The site on profilin-1 (pfn-1) from Caenorhabditis elegans posed a problem of mixed chemistry. Its nonpolar side chains lay among lysines, arginines and glutamates, so a binder had to cover greasy surface while leaving charged groups and exposed backbone with water or another partner.

The target sequence was: MSGWNAYIDTMTAAAPSIKRCAIVGAADGSVWARTEADNVFKASEEELKTFVALFNDVTQVPAKGADIEGVHYVVPRTEESLIFGKKENTGFFAVKTKSAVLIAVYEGPNEVAAQVRKAVESMQTYLNNAGY

The starting nanobody (VHH) was: EVQLVESGGGLVQPGGSLTLSCAASGFTFDDYALAWYRQAPGKKRELVAGISSGGDTVYMDSVKGRFTISRDNAKNSVYLQMNSLRAEDTAVYYCAAPSPEGYGFDYWGQGTLVTVSS

This is the structural model for those sequences.
């Protein structure tokens, strides 16, 4: 999946507060690309399958929160193709495309969160326009 | 209009306990996650505890096991039970709720001061 790694690099360059991120299949949570080396995105296959299924009905997610990399996050609210969560000084943004889910885990305050959202949503738009 | 009113802060000795309360109005309380944040002098505001609309919880690591967040949907209220208080828990504590258009907990109360001192 070397072509998909370029999209990981693009998102992390666009928002340096992103610590880890991944692109996974929307149907099954299979990993298409992820941050590697010192910043490995460490979600299990079972966790990712459960996570992407949240997009089947995002209105249920705030009631239960969400788990990524074994970390439980409170989900303040959702949008049709967007789930985001908060824990301590960390959070995540996840957006769904036609075929994929983009996941970014970040550190920082709410000002940083807006930058992270912009980075993942720009990639969401690009992938949707490319047919993914 | 969204309103969040905190109460229950005060001066307490190390090892003591306090219960913070937050009365909320101006939104459909049952549908929203709620949180407690705190800010000590010279430090960044940090999320202490969050509670989902269904009662699921998260805590910052340094308070886990000592603090308990809870909600009472019938009273539109969220609580923070703080036990085994330490000097580093001294801060202004804020109740927070999400806005419909924000990226986190964007509505805040005025805060309630907790001072932990001998």
């Amino acid at each position: 999946m070397s072509g998909w790694n370029a999209y990981i690099d693009t998102m992390t360059a666009a928002a340096p507060s992103i610590k880890r991120c991944a692109i996974v299949g929307a149907a099954d949570g299979s990993v298409w690309a992820r941050t590697e080396a010192d910043n490995v995105f460490k979600a299990s296959e079972e966790e990712l399958k459960t996570f992407v299924a949240l997009f089947n009905d995002v209105t249920q997610v705030p009631a239960k929160g969400a788990d990524i990399e074994g970390v439980h996050y409170v989900v303040p609210r959702t949008e049709e193709s967007l789930i985001f969560g908060k824990k301590e000084n960390t959070g995540f943004f996840a957006v769904k495309t036609k075929s994929a889910v983009l996941i970014a885990v970040y550190e920082g305050p709410n000002e940083v969160a807006a930058q992270v959202r912009k980075a993942v949503e720009s990639m969401q738009t690009y992938l949707n326009n490319a047919g993914y | 209009e969204v309103q969040l009113v905190e109460s229950g802060g005060g001066l307490v000795q190390p090892g003591g306990s306090l219960t913070l309360s937050c009365a909320a109005s101006g939104f459909t309380f049952d549908d929203y996650a709620l949180a407690w944040y705190r800010q000590a002098p010279g430090k960044k505001r940090e999320l202490v505890a969050g509670i989902s609309s269904g009662g699921d919880t998260v805590y910052m690591d340094s308070v886990k096991g000592r603090f308990t967040i809870s909600r009472d949907n019938a009273k539109n209220s969220v609580y923070l039970q703080m036990n085994s208080l330490r000097a580093e828990d001294t801060a202004v504590y804020y109740c927070a709720a999400p806005s419909p258009e924000g990226y986190g907990f964007d509505y805040w109360g005025q805060g309630t001061l907790v001072t932990v001192s001998s």

All structures and effects on binding came from computation, and none was measured. Nanobody numbering was sequential, not an antibody scheme.

Initially, the binder's CDR2 loop lay against target Ala63, Lys64, His72 and Val74, while its framework met target Lys87 and Glu88. CDR3 ran past target Pro76 and Arg77 to reach Phe93, Ala114 and Arg117. Each mutant was built from and compared with the working design, the best up to that point.

The first mutant, p.Tyr103Trp in CDR3, came out behind in the prediction. The tyrosine had rested against target Phe93, Ala114 and Arg117, whereas the tryptophan mutant could not be placed reliably. The larger indole may have fitted that surface poorly, although no dependable structure showed how.

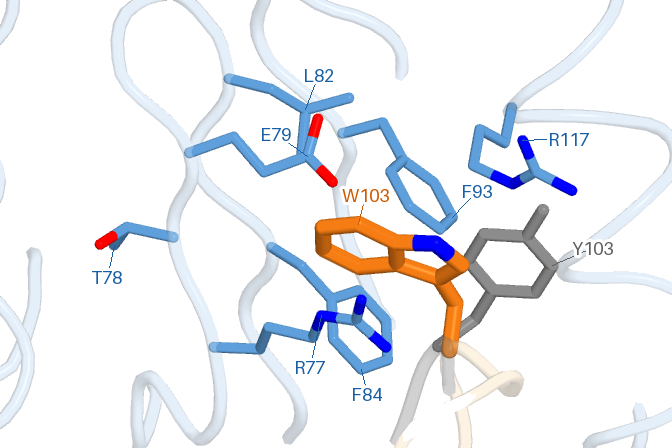
The p.Tyr103Trp replacement near target Phe84, Phe93 and Arg117, with the old side chain gray, the new one orange and target residues blue. The close-ups each come from a single predicted structure, whose polar contacts are dashed; the text follows the consensus of the predictions, so the two can differ.

With p.Asp31Asn in CDR1, computed binding went up slightly. The aspartate had no consistent partner, and the neutral amide only grazed target Pro62. Binder Ser53 gained a backbone hydrogen bond to that proline, while binder Asp56 lost its hold on target His72, suggesting a small shift of CDR2. This mutant became the working design.

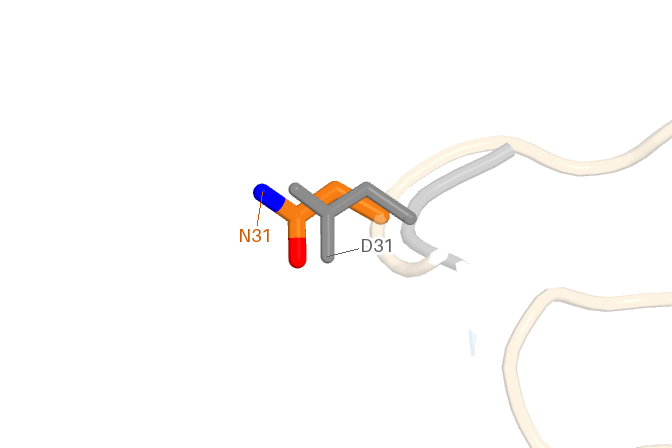
The p.Asp31Asn replacement, with no target residue close enough to draw.

Combining p.Asn31Asp and p.Ala33Gly in CDR1 was predicted to be deleterious. Binder Ala33 had lain against target Pro76, and the mutant gave no trustworthy binding geometry. Glycine could have removed a useful methyl group and loosened the loop, but the simultaneous reversal at position 31 prevented assigning the loss to it alone.

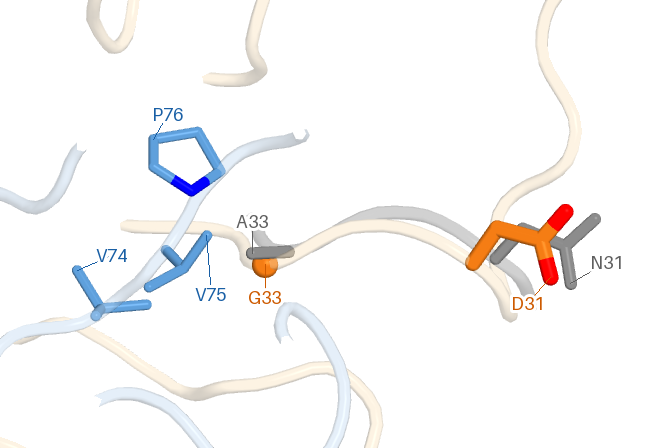
The p.Ala33Gly and p.Asn31Asp replacements, with target Val74, Val75 and Pro76.

Predicted affinity decreased slightly when p.Asn31Asp was joined by p.Ser53Thr in CDR2 and p.Met60Lys in the framework. Threonine kept serine's hydrogen bonds to the backbone of target Pro62 and Ala63, and lysine added a salt bridge to target Glu88. Binder residue 31 lost its faint contact with target Pro62. The new charge pair evidently did not outweigh the costs, perhaps because water competes well for surface charges.

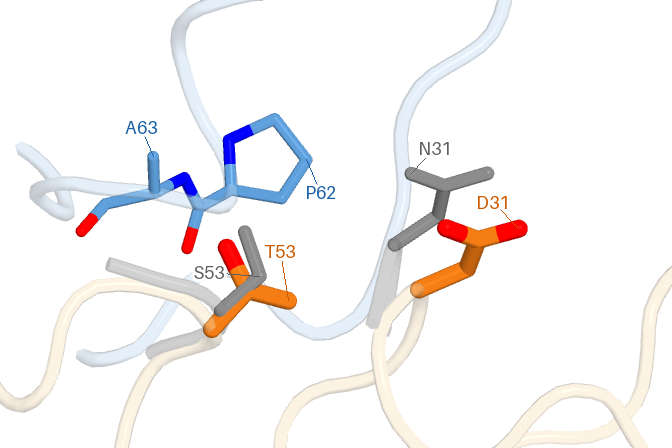
The p.Ser53Thr and p.Asn31Asp replacements, with target Pro62 and Ala63.

The mutant carrying p.Ser52Gly in CDR2 with p.Glu101Thr and p.Tyr103Leu in CDR3 came out far ahead in the prediction and was carried forward. Glycine gave up serine's hydrogen bond to target Ala63. Where the glutamate had only brushed target Arg77 and Arg117, threonine bonded to Arg77 through its backbone, and leucine covered the same residues as tyrosine. Binder Ala33 gained a backbone hydrogen bond to target Pro76, and framework Leu47 reached target Lys86 and Lys87. A smaller residue 52 may have let the binder settle closer, but none of these replacements was tested alone.

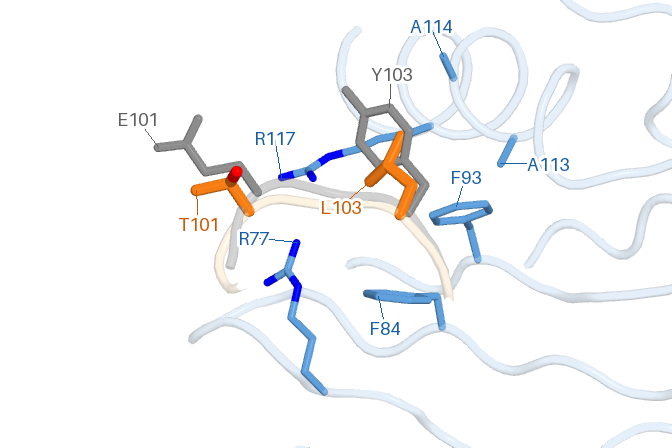
The p.Tyr103Leu and p.Glu101Thr replacements, with target Arg77, Phe93, Ala114 and Arg117.

Computed binding went down with p.Leu103Trp. The indole touched target Phe93, Ala113, Ala114 and Arg117 just as leucine had. Elsewhere, however, binder Tyr32 left target Arg77, binder Ala33 lost its bond to target Pro76, and binder Leu47 left target Lys86. The bulky ring appeared to fit only by displacing other parts of the interface, so leucine stayed.

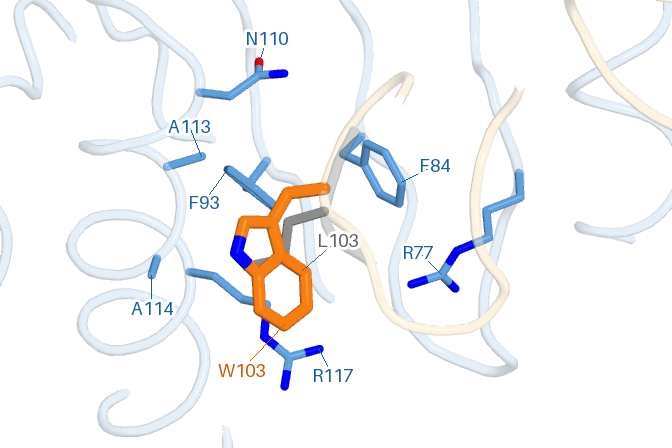
The p.Leu103Trp replacement among target Phe93, Ala113, Ala114 and Arg117.

Together, p.Ser99Lys, p.Pro100Asp and p.Leu103Tyr in CDR3 were predicted to be slightly beneficial, and all were kept. Binder positions 99 and 100 still hydrogen-bonded to target Arg77 through the main chain, which needs no particular side chain. Tyrosine covered target Phe93, Ala114 and Arg117, though not Ala113. Binder Pro98 came against target Arg77 as binder Thr101 lost its bond there. Tyrosine's return suggested that leucine had not been essential to the earlier gain.

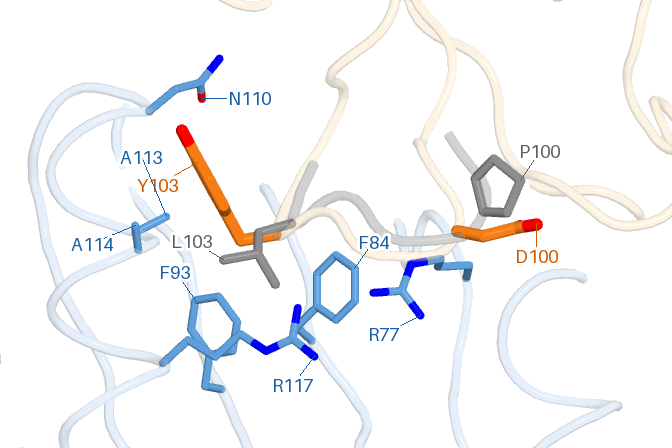
The p.Leu103Tyr and p.Pro100Asp replacements, with target Arg77, Phe93 and Arg117.

The next mutant combined p.Asn31Thr and p.Leu34Met in CDR1, p.Ile51Val and p.Gly55Asp in CDR2, and p.Lys99Arg in CDR3, and predicted affinity increased. It became the working design, although the contacts did not explain why. Binder residue 34 remained without a steady partner, residues 31, 51 and 55 stayed marginal, and residue 99 kept its backbone bond to target Arg77. Nearby, binder Ser53 settled against target Pro62, while binder Gly54 lost a backbone bond to target Ala63.

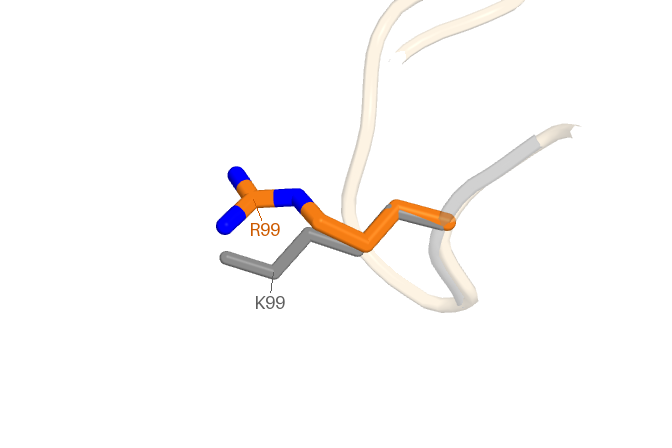
The p.Lys99Arg replacement, with no target residue near enough to show.

A CDR3 set of p.Arg99Thr, p.Asp100Ser and p.Thr101Glu was predicted to be neutral and was not retained. The backbone bonds from binder positions 99 and 100 to target Arg77 survived again. Binder residue 101 exchanged its backbone bond to target Arg117 for a glancing contact with Arg77, which binder Pro98 no longer leaned on. Despite the nearby arginines, the glutamate formed no salt bridge.

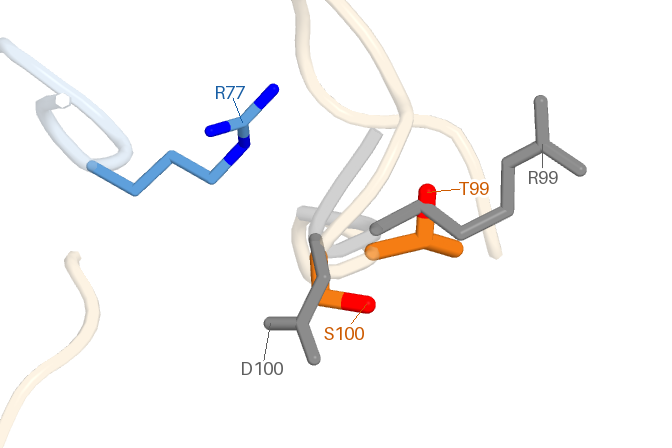
The p.Asp100Ser and p.Arg99Thr replacements beside target Arg77.

Computed binding hardly moved with p.Ser53Thr, p.Asp55Gly and p.Thr101Ser, leaving the working design unchanged. Threonine, which shares serine's hydroxyl, preserved the bonds to target Pro62 and Ala63. Binder residue 55 still only skimmed target Ala63, and binder residue 101 kept its backbone bond to target Arg117.

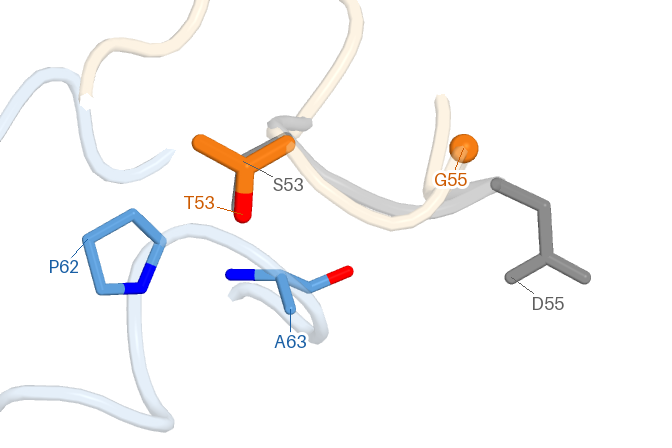
The p.Ser53Thr and p.Asp55Gly replacements, with target Pro62 and Ala63.

On its own, p.Arg99Lys came out level in the prediction and was set aside. Either basic residue presented its backbone to target Arg77. Framework Lys44 gained contact with target Pro109 and a salt bridge to target Glu111, while binder Tyr59 lost its bond to target Lys87. Arginine at 99 was therefore unlikely to have driven the gain from the five combined replacements.

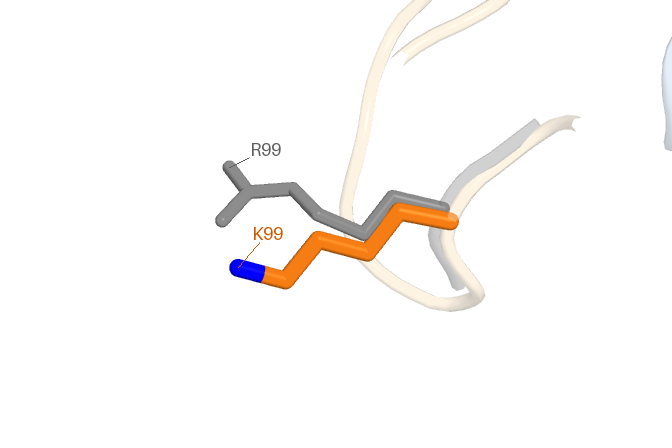
The p.Arg99Lys replacement, with no target residue within drawing distance.

The CDR2 pair p.Ser53Phe and p.Tyr59Trp left predicted affinity about the same and was not adopted. Phenylalanine lost the hydroxyl's bond to target Ala63 but lay against that residue and kept the backbone bond to target Pro62. Binder Gly54 regained its bond to target Ala63, possibly compensating. Tryptophan, like tyrosine, bonded to target Lys87 through its main chain.

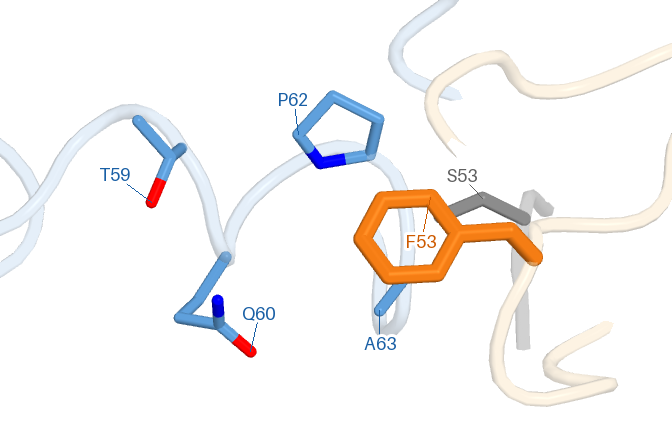
The p.Ser53Phe replacement near target Thr59, Gln60, Pro62 and Ala63.

With p.Gly54Ala in CDR2 and p.Arg99Lys and p.Thr101Ser in CDR3, computed binding went up slightly, giving a new working design. Alanine sat against target Ala63, which glycine had scarcely reached. Lysine kept the backbone bond to target Arg77, while serine lost threonine's bond to target Arg117. The added methyl was the likeliest contributor, since both other replacements had appeared in neutral mutants, but it was not isolated.

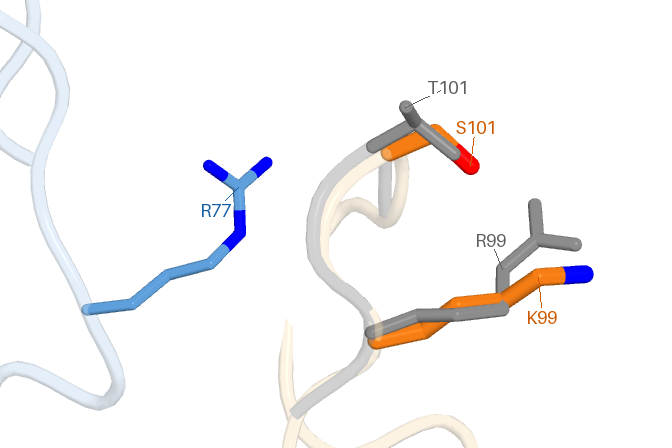
The p.Thr101Ser and p.Arg99Lys replacements beside target Arg77.

The combination of p.Ala54Gly, p.Asp100Pro and p.Ser101Glu fell behind in the prediction. Glycine surrendered the close contact with target Ala63, proline retained the backbone bond to target Arg77, and glutamate remained at the fringe of target Arg77 and Arg117. The missing methyl plausibly mattered, though altered stiffness or charge in CDR3 could also have contributed.

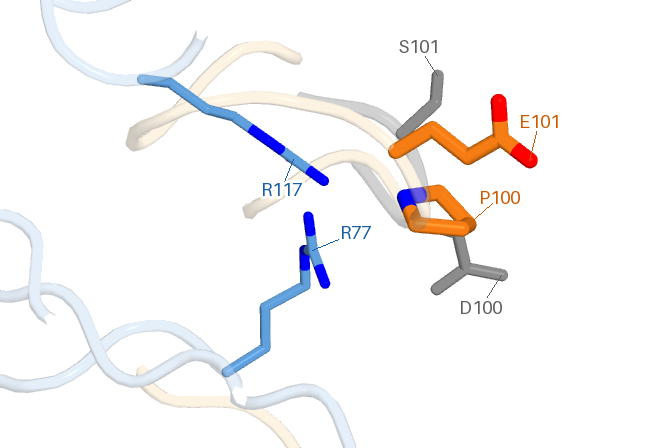
The p.Asp100Pro and p.Ser101Glu replacements, with target Arg77 and Arg117.

Pairing p.Ser53Thr with p.Asp55Gly was predicted to be neutral, and neither was kept. Threonine again reproduced serine's interactions with target Pro62 and Ala63. Binder residue 55 lost only a fleeting contact with target Ala63, consistent with a minor role for the aspartate.

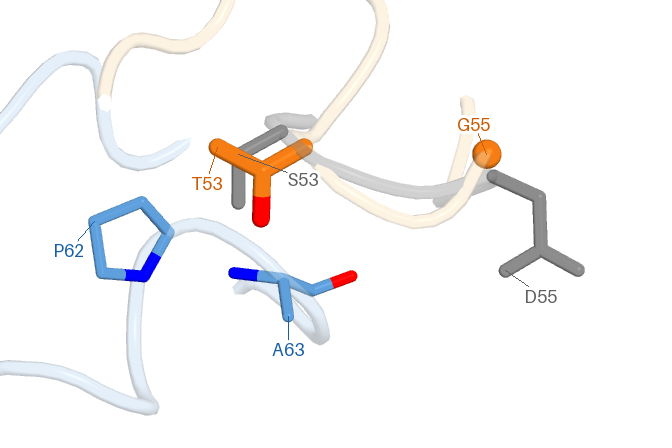
The p.Ser53Thr and p.Asp55Gly replacements near target Pro62 and Ala63.

Predicted affinity decreased sharply with p.Ala54Trp and p.Asp100Leu. Alanine had fitted against target Ala63 and the aspartate's backbone had bonded to target Arg77, but the mutant yielded no credible arrangement of the complex. Because position 100 had accepted proline, aspartate and serine, crowding by the indole at 54 seemed the likelier cause, although a penalty from leucine could not be excluded.

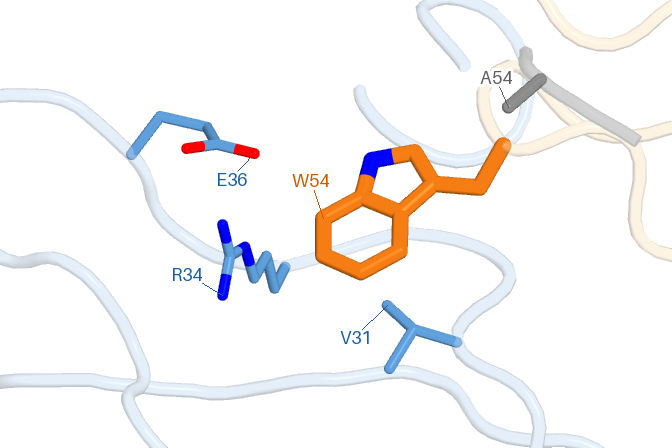
The p.Ala54Trp replacement, with the old binder laid onto the new pose, near target Val31, Arg34 and Glu36.

In CDR2, p.Val58Leu left computed binding essentially unchanged, and valine stayed. Valine had contacted target His72, Tyr73, Val74 and Lys87, whereas the longer leucine kept only His72 and Lys87. Binder Asp55 gained a salt bridge to target Lys64 and binder Asp56 a backbone bond to target Ala63, while binder Tyr59 and Asp61 lost their polar links to target Lys87. These shifts may have cancelled out.

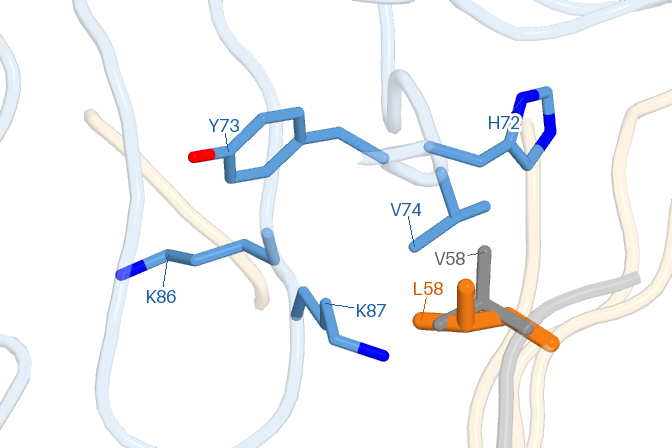
The p.Val58Leu replacement, with target His72, Tyr73, Val74 and Lys87.

The best design overall was the one formed by p.Gly54Ala, p.Arg99Lys and p.Thr101Ser. It came out far ahead of the start in the prediction, with a confidently modelled interface, and differed from it by Thr31, Met34, Val51, Gly52, Ala54, Asp55, Lys99, Asp100 and Ser101.

Its sequence was: EVQLVESGGGLVQPGGSLTLSCAASGFTFDTYAMAWYRQAPGKKRELVAGVGSADDTVYMDSVKGRFTISRDNAKNSVYLQMNSLRAEDTAVYYCAAPKDSGYGFDYWGQGTLVTVSS

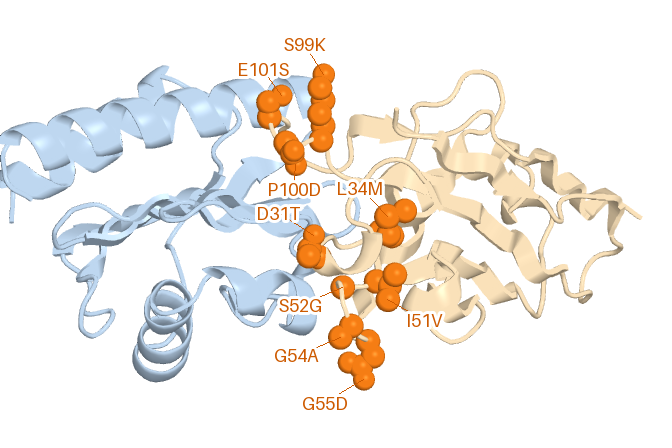
The whole final complex, with the target pale blue, the binder pale orange and side chains differing from the start as orange spheres.

The predictions favored a binder that met this target's arginines with backbone and its nonpolar patches with side chains of fitting size. Binder positions 99, 100 and 102 held target Arg77 through the main chain, with several side chains tolerated at 99 and 100. Tyrosine or leucine suited binder position 103 beside target Ala114 and Arg117, while binder Ala33, Pro98 and Phe105 gathered around target Pro76. Binder Leu47, Tyr59, Met60 and Asp61 covered the target stretch from Lys86 to Glu88. Of these binder positions, 47, 61, 98, 102 and 105 were never varied, so their roles rested on modelled contacts alone.

Near target Pro62 and Ala63, the favored designs had an uncharged residue at binder position 31, glycine at 52 and alanine at 54, the latter two supported only by combined replacements. Position 53 accepted serine, threonine or phenylalanine, and 58 accepted valine or leucine. The predictions argued against tryptophan at 103 and, less directly, against glycine at 33 and the pairing of tryptophan at 54 with leucine at 100. They gave no reason to add a charge merely because an opposite one lay nearby on the target.